# Antibody Fv design against a PadR family regulator

The target is a PadR family transcriptional regulator from Gemmatimonadota.

Target sequence: MKKRLAGFEELVLLATGSLGEEAYGVTVQQRLEAETGSAVALGAVYAVLDRLERKGYVRSAWGEATPRRGGRRKRMFRVTAPGVTALRAMGRIRSRLALLHRDQT

Starting Fv, numbered sequentially along each chain: VH: EVQLVESGGGLVQPGGSLRLSCATSGYTYSSASLHWMRQAPGKGLEWVAGIATLSGTISYADSVKGRFTISVDKSKNTLYLQMNSLRAEDTAVYYCARIDYYVIGGPLKISWVWGQGTLVTVSS VL: DIQMTQSPSSLSASVGDRVTITCRASQDIDSYLNWYQQKPGKAPKLLIYYADSLESGVPSRFSGSGSGTDYTLTISSLQPEDFATYYCQQFYERPYTFGAGTKVEIK

The two are predicted to dock like this:
């Protein structure tokens, strides 16, 4: 299994983790847009979430339908233990590289 | 620092009602969820109810469903638990708790903050 | 509902001993598990979040491990202030269920 994440995959995985129980395509998209200040296509979010699930970094399940008036079930995502490990590994690499660029305090 | 302070506990007769409050202070994260837990005297911990602040999604333990109502007043930064049709088995210390998931610039972190508790006694 | 089976229910140990407490979940919880310490009359104190992450300010003698359904809290060298009741809690899905607790007594 690949030990590192592509840049956008890492962002999607972080956004998913930050939402806890509330992660689905729209909330992940909204979190990414809020934090990056850039538009993010919903289709791109779902494509990445599907790729992350195939890699074992997220797990999905269908959530409860909303109230009686025909609410649609949402595909909910949780970061898996391997997904958290992958985020930690990328964080350690990023921290080491940041220290190489900081040559004082 | 996030701090949580519960209030509203007391002695009430079976069938009665109480409203618990949990005042929150400190920095607020957009993805926080708020929860009530309880611990009966000499017993273990039980999750009672939760509300997700982003979606407003609410859930209850089966033991309280239909009798208890969780709510948030965002203008007062206060979490509530309305307890109706109280029973002797509802006697417990009630804790509020806040869960935050961190992102961006570091590894995923999960913050849990608990209040100090408020005692509810349901007795004739 | 996810059931958490915690063992032992109690133990006695001496200062300096290595103490191990286990929790088993009735299904895979993807490491969404906390460990708490609770002393009489006080709220639970978080020690370990997400199975293995040490909470800020918690002594390094506490550690968590495990995955899937099986999780362990270890105290590497028991100190007098460590006698308390310890709880595991899953937060993979609601209701967030707790183990029944482990009372640690110092001989």
């Amino acid at each position: 299994m690949k030990k590192r994440l592509a840049g956008f995959e890492e962002l999607v995985l972080l956004a998913t983790g930050s939402l806890g129980e509330e992660a689905y395509g729209v909330t992940v998209q909204q979190r990414l847009e809020a934090e990056t200040g850039s538009a993010v296509a919903l289709g791109a979010v779902y494509a990445v979430l599907d790729r992350l699930e195939r890699k074992g970094y997220v797990r999905s399940a269908w959530g409860e339908a909303t109230p009686r008036r025909g609410g649609r079930r949402k595909r909910m995502f949780r970061v898996t233990a391997p997904g958290v490990t992958a985020l930690r590994a990328m964080g350690r690499i990023r921290s080491r590289l940041a220290l190489l660029h900081r040559d004082q305090t | 620092e996030v701090q949580l302070v519960e209030s509203g506990g007391g002695l009430v007769q079976p069938g009665g009602s109480l409203r618990l409050s949990c005042a929150t202070s400190g920095y607020t994260y957009s993805s926080a969820s708020l929860h009530w837990m309880r611990q009966a005297p000499g017993k273990g911990l039980e999750w009672v109810a939760g509300i997700a602040t982003l979606s407003g999604t609410i859930s209850y333990a089966d033991s309280v469903k239909g009798r208890f109502t969780i709510s948030v007043d965002k203008s007062k930064n206060t979490l509530y638990l309305q307890m109706n049709s109280l029973r002797a088995e509802d006697t417990a210390v009630y804790y509020c708790a806040r869960i935050d998931y961190y992102v961006i610039g570091g590894p995923l972190k999960i913050s849990w903050v608990w209040g100090q508790g408020t005692l509810v006694t349901v007795s004739s | 509902d996810i059931q958490m089976t915690q063992s032992p229910s109690s133990l006695s140990a001496s200062v300096g001993d290595r103490v191990t407490i286990t929790c088993r979940a009735s299904q895979d919880i993807d490491s969404y598990l906390n460990w708490y310490q609770q002393k009489p009359g006080k709220a639970p104190k978080l020690l370990i979040y997400y199975a293995d992450s040490l909470e800020s300010g918690v002594p390094s003698r506490f550690s968590g491990s495990g995955s899937g359904t099986d999780y362990t809290l270890t105290i590497s060298s028991l100190q007098p202030e460590d006698f308390a009741t310890y709880y595991c809690q899953q937060f993979y899905e609601r209701p967030y269920t707790f183990g029944a607790g482990t009372k640690v007594e110092i001989k």

Every structure and binding outcome here comes from prediction, not from measurement.

## CDR-L1, CDR-H1 and CDR-H3

Light-chain Y32L scores far below the starting design, which stays the current lead. In CDR-L1, Y32 rests against target R78 and hydrogen-bonds to the backbone of target V79. Leucine has neither the flat ring nor the hydroxyl, and the mutant cannot be placed reliably on the target.

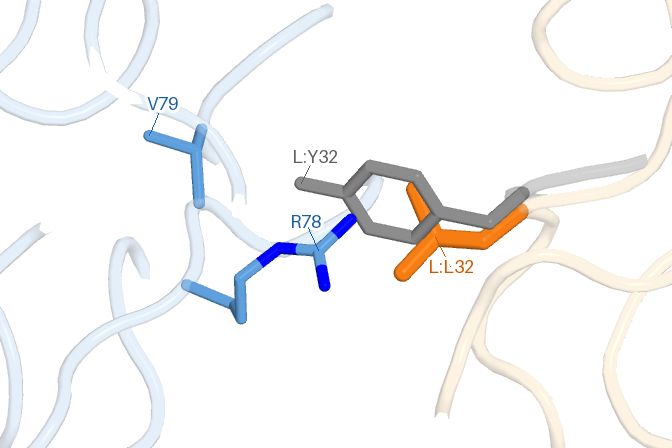
Light-chain Y32L beside target R78 and V79, with the old side chain gray, the new one orange and the target's residues blue. Only one of the repeated predictions is pictured each time, with dashes for its possible hydrogen bonds; the text goes by what most predictions agree on, which may be fewer bonds.

Heavy-chain S31Y ranks about level with the current lead and is not kept. This CDR-H1 position trades a hydrogen bond to the backbone of target S18 for contact with target R31, while heavy-chain V103 loses touch with S18. The gain and losses may roughly cancel.

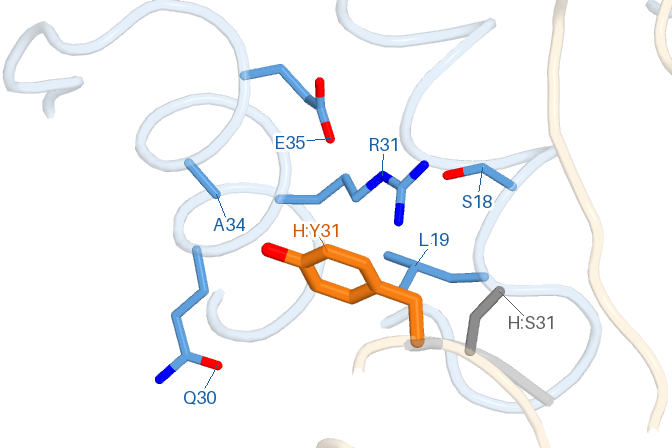
Heavy-chain S31Y near target S18, L19 and R31.

Heavy-chain S31R with light-chain Y32L is a far poorer predicted binder. No dependable complex emerges, so the fate of the bonds to the target's S18 and V79 backbones cannot be read. Y32L had this effect alone, leaving little to learn about the arginine.

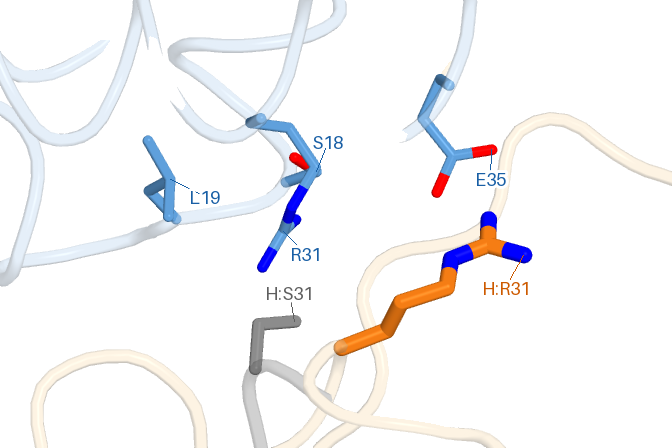
Heavy-chain S31R near target S18, R31 and E35.

Heavy-chain Y102F/P107I/L108T with light-chain Y32H ranks far lower. In the current lead's CDR-H3, P107 leans on target R88 and L108 on target G17, while Y102 has no lasting contact. The mutant's position is uncertain. Losing the light-chain tyrosine is a plausible cause, but the other replacements could contribute.

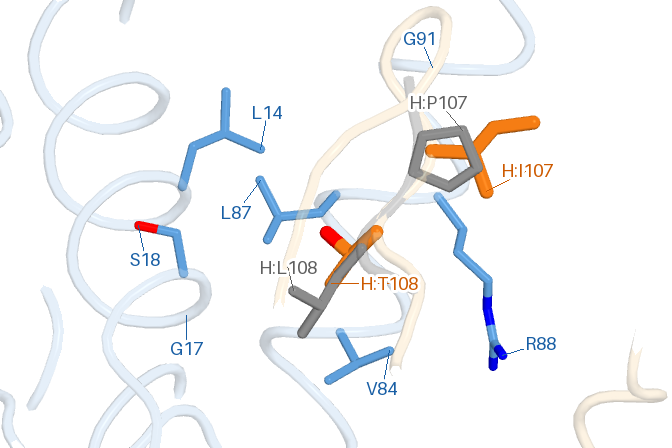
Heavy-chain L108T and P107I near target G17, L87 and R88.

## CDR-L3 and the target's strands

Heavy-chain Y102S with light-chain Y92K scores above the current lead, and both replacements carry forward. Heavy-chain 102 makes no consistent target contact in either form. In CDR-L3, K92 retains the backbone hydrogen bond to target R78 but brings a positive charge near target R59, and heavy-chain V103 slips off target S18. These contacts do not explain the gain.

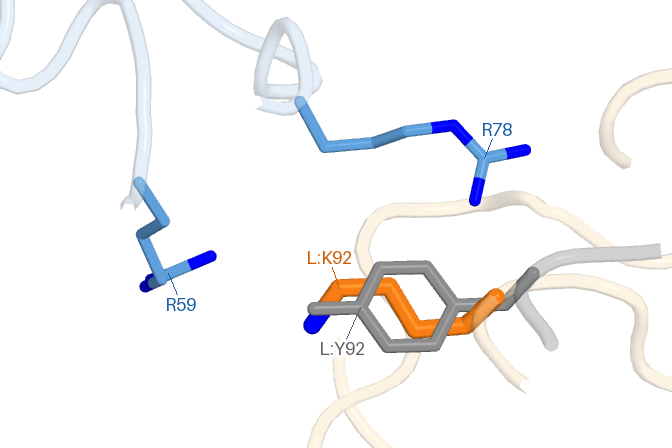
Light-chain Y92K beside target R59 and R78.

Heavy-chain S31T with light-chain D28R ranks lower. In the current lead, heavy-chain S31 hydrogen-bonds to target R31 and the S18 backbone. Threonine holds neither, although heavy-chain Y29 picks up R31. Light-chain 28, which only grazed target R59, now sets a like charge beside it, and light-chain F91 loses its backbone bond to target R78. Repulsion and lost bonds may both count.

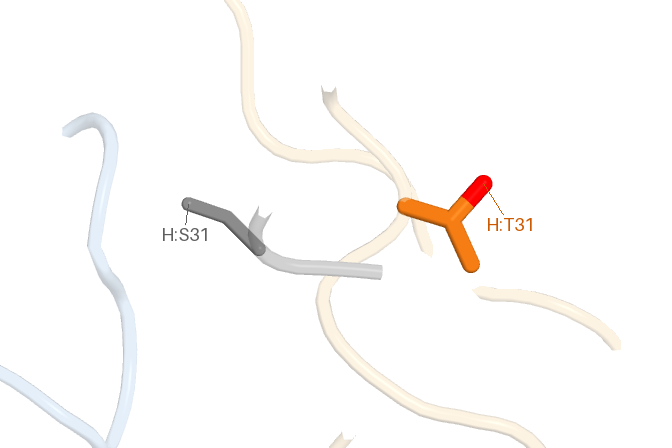
Heavy-chain S31T, with the old binder overlaid on the new pose and no target residue near enough to draw.

Heavy-chain I58F with light-chain D30S/K92S/Y96L is a poorer predicted binder. Both new serines hydrogen-bond to target R59, and the nearby lysine charge is gone, but so are D30's salt bridge to R59 and its contact with target T80. Light-chain L96 drops the tyrosine's hydrogen bond and packing with target E21, which heavy-chain S33 now bonds instead. Heavy-chain 58 stays uninvolved, and heavy-chain Y101 loses a hydrogen bond to target R78. The new bonds apparently fail to cover the losses.

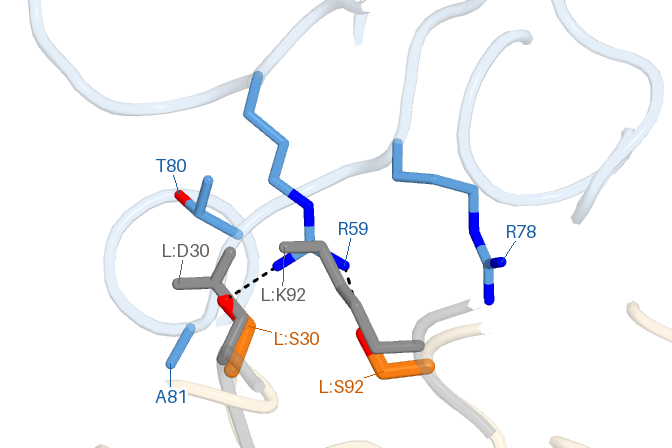
Light-chain K92S and D30S near target R59, R78 and T80.

## The heavy-chain loops around target S18

Heavy-chain Y101W with light-chain S31R scores below the current lead. Tryptophan still covers target S18 and G20 but lacks the tyrosine's hydrogen bond to target R78. Light-chain R31 presses on target A81, which serine only brushed, and approaches the like charge of target R88. Either change could cost.

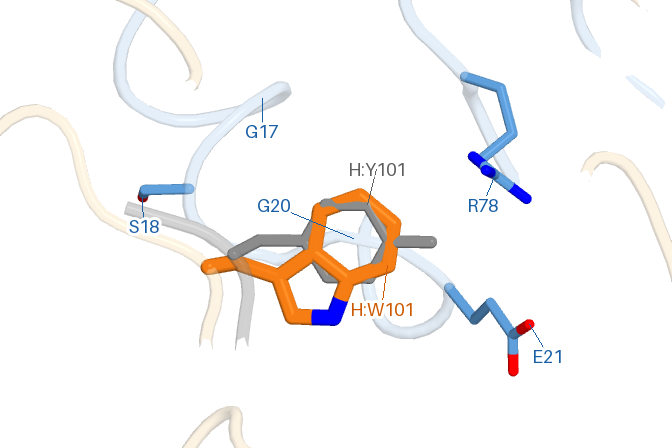
Heavy-chain Y101W among target S18, G20 and R78.

Heavy-chain S31R/I58R with light-chain D30T/F91W falls far down the ranking. Heavy-chain R31 touches target S18 without the serine's hydrogen bonds, and R58 finds no steady partner. Light-chain T30 meets target R59 without a salt bridge, while W91 keeps its backbone bond to target R78 and adds packing there. Heavy-chain L108 and light-chain Y50 gain contacts at target V79, but heavy-chain Y101 loses its bond to R78. Lost polar pairings may outweigh the additions.

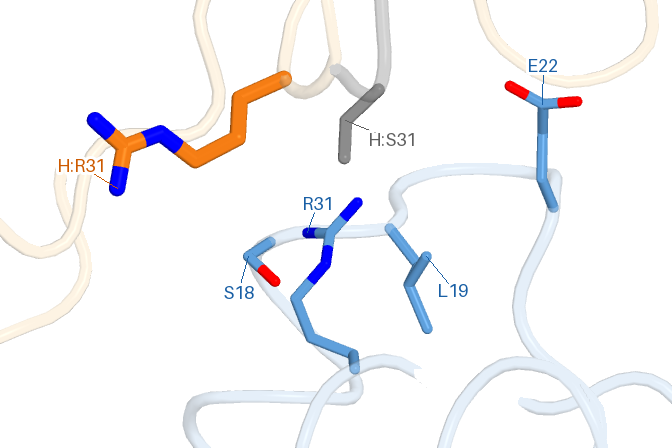
Heavy-chain S31R near target S18, E22 and R31.

## The light chain at target R78 and V79

Light-chain Y32I is a much poorer predicted binder than the current lead. Isoleucine scarcely reaches target R78 or V79. Light-chain Y50 takes over the bond to the V79 backbone, and heavy-chain Y101 lets go of R78. This lone replacement suggests that Y32 both anchors the strand and helps hold the arginine where other binder residues can use it.

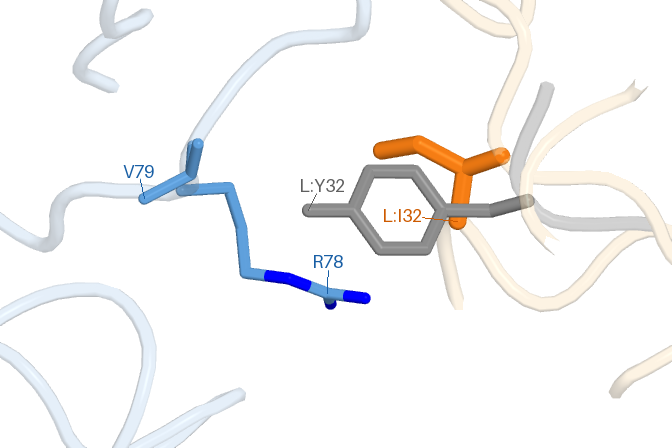
Light-chain Y32I beside target R78 and V79.

Light-chain Y32W/E93G also scores far below the current lead. Tryptophan lies against target R78 but makes no bond to V79, and light-chain Y50 gains one to the target A81 backbone. Light-chain 93 only skims R78 before and after. A large aromatic ring seems insufficient to stand in for tyrosine, although the glycine's effect is not separated.

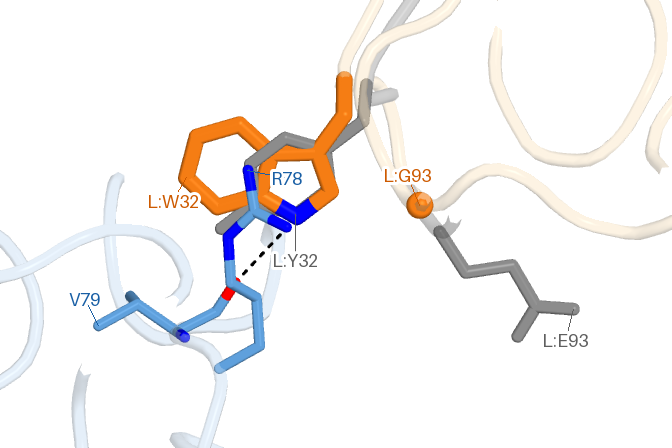
Light-chain Y32W/E93G near target R78 and V79.

Heavy-chain S30F with light-chain Y32L ranks far lower. Phenylalanine gives up the serine's hydrogen bond to target R31, and leucine hardly meets target R78. As with isoleucine, light-chain Y50 bonds to target V79 and heavy-chain Y101 releases R78. Light-chain Y96 also loses packing against target E21. The leucine could well account for the drop.

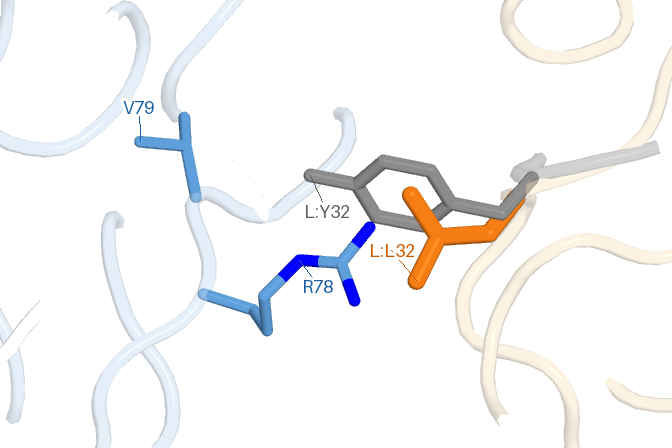
Light-chain Y32L next to target R78 and V79.

## CDR-H2, CDR-H3 and the neighboring light-chain loops

For heavy-chain S55D/Y101W with light-chain Y32W/F91Y, the score is far below the current lead's. In CDR-H2, S55 hydrogen-bonds to target E22 and R68. Aspartate, perhaps repelled by E22, bonds to target Y24 and forms a salt bridge with target K74 instead. Both tryptophans keep their packing but lose the tyrosines' bonds to target R78 and V79, while light-chain Y91 preserves its backbone bond to R78. Heavy-chain V103 and P107 also leave target L14 and R88, so blame cannot be assigned singly.

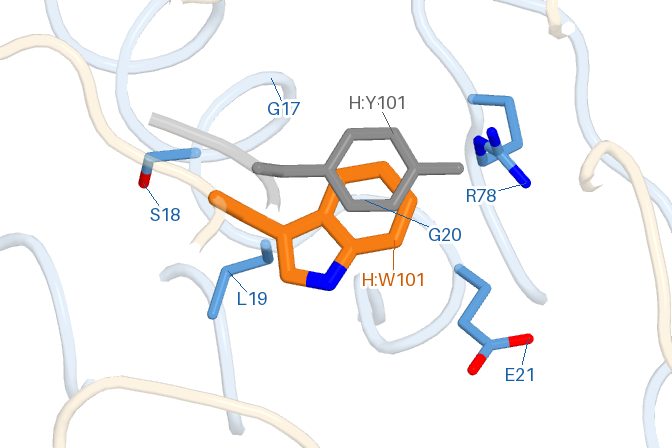
Heavy-chain Y101W near target S18, G20 and R78.

Heavy-chain P107F ranks higher and joins the current lead. Proline touched target R88, and phenylalanine keeps that contact while extending to target G91. Glycine leaves an open patch on the helix, and covering it with a ring plausibly explains the improvement.

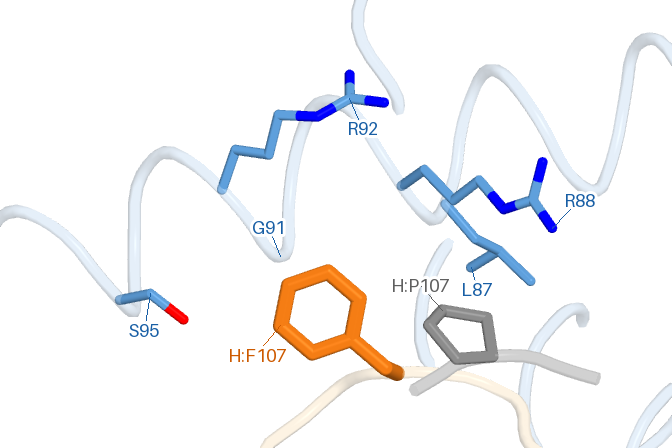
Heavy-chain P107F beside target R88, G91 and R92.

Light-chain Y32F/S53E is a poorer predicted binder. Phenylalanine preserves the packing on target R78 but has no hydroxyl for the V79 backbone. In CDR-L2, E53 turns a hydrogen bond with target R88 into a salt bridge with added packing. Since that pairing looks favorable, the missing hydroxyl is the likelier cause.

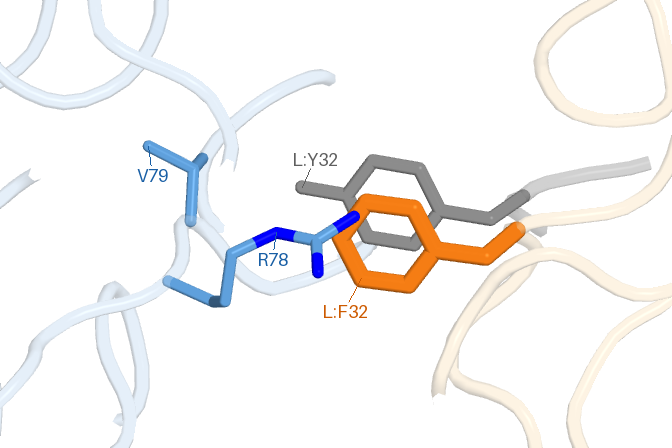
Light-chain Y32F beside target R78 and V79.

Heavy-chain Y101H with light-chain D30Y/F91L/R94Y scores far lower. Histidine stays against target S18 and G20 without bonding to target R78, while light-chain L91 keeps its backbone bond there. Light-chain Y30 merely touches target R59, and Y94 hydrogen-bonds to target E21, each in place of a salt bridge. Light-chain D52 also loses its bridge to target R88. The combined loss of charge pairing is a reasonable explanation.

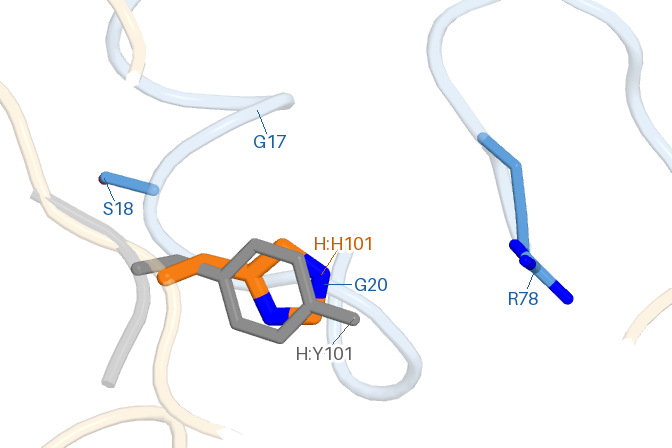
Heavy-chain Y101H near target S18, G20 and R78.

Heavy-chain F107W with light-chain Y32F ranks below the current lead. Tryptophan stays on target R88 but exchanges G91 for R92. Light-chain F32 touches target R78 and V79, again without the hydrogen bond. That recurring loss may be enough, so tryptophan's own effect remains unclear.

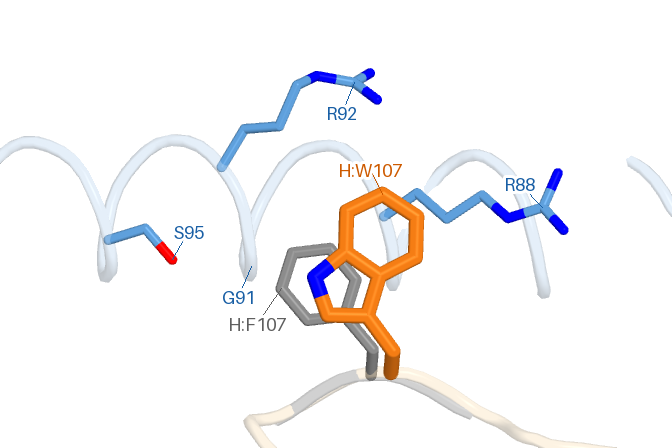
Heavy-chain F107W near target R88, G91 and R92.

Heavy-chain G106N with light-chain D30Q/K92D/E93F is a better predicted binder, and all these replacements are kept. Where glycine only skirted the target helices, heavy-chain N106 hydrogen-bonds to target E10, R94 and the L87 backbone, and nestles against L87 and G91. Heavy-chain F107 yields G91, and V103 regains target S18.

Light-chain Q30 gives up the salt bridge to target R59 but touches R59 and T80 and bonds to the A81 backbone. Light-chain D92 supplies that bridge instead, replacing a like charge and keeping the backbone bond to target R78. Light-chain F93 adds a ring against R59. Both regions look better matched, but no replacement can be credited alone.

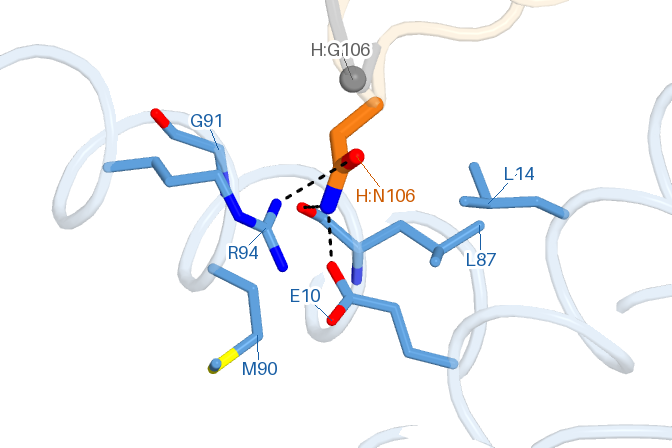
Heavy-chain G106N among target E10, L87, G91 and R94.

## The assembled interface

This last mutant is the best overall, ranking far above the start with a confidently predicted interface. It carries heavy-chain Y102S/G106N/P107F and light-chain D30Q/Y92D/E93F.

Final Fv: VH: EVQLVESGGGLVQPGGSLRLSCATSGYTYSSASLHWMRQAPGKGLEWVAGIATLSGTISYADSVKGRFTISVDKSKNTLYLQMNSLRAEDTAVYYCARIDYSVIGNFLKISWVWGQGTLVTVSS VL: DIQMTQSPSSLSASVGDRVTITCRASQDIQSYLNWYQQKPGKAPKLLIYYADSLESGVPSRFSGSGSGTDYTLTISSLQPEDFATYYCQQFDFRPYTFGAGTKVEIK

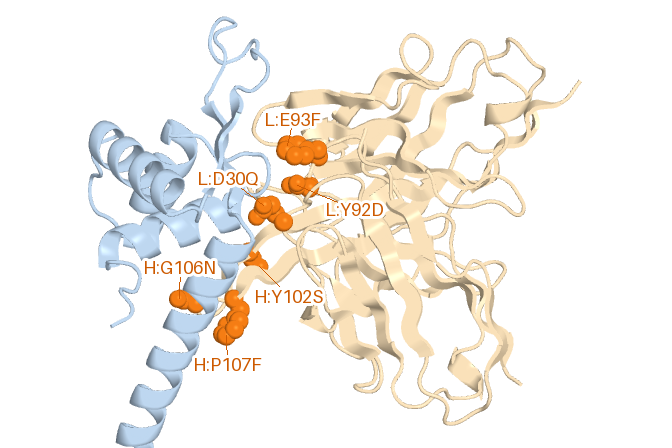
The final complex, with the target pale blue, the binder pale orange and side chains that differ from the start shown as orange spheres.

## What the target wants

The predictions most clearly favor tyrosine at light-chain 32, with its ring on target R78 and a hydrogen bond to the V79 backbone. Every mutant replacing it ranks lower. Heavy-chain Y101 also appears suited to R78, though it is only replaced in combinations. Light-chain 91 and 92 bond to R78 through their backbones, which persist across varied side chains.

Along the target helices, the models favor phenylalanine at heavy-chain 107 against R88, the only gain traced to a single replacement. The best design adds an amide at heavy-chain 106 between target E10 and R94, and keeps nonpolar heavy-chain V103 and L108 against target L14, S18 and G17.

The charged patches are predicted to prefer complementary partners. Target R59 takes an acid, at light-chain 30 or 92, and R88 takes light-chain D52 and S53. Target E21 pairs with light-chain R94 and Y96, and E22 with neutral heavy-chain S55 and the CDR-H2 backbone.

The predictions argue against trading these hydrogen bonds and salt bridges for bulk alone. They also suggest caution with new positive charges near target R59 or R88, although the mutant carrying light-chain K92 improves despite one.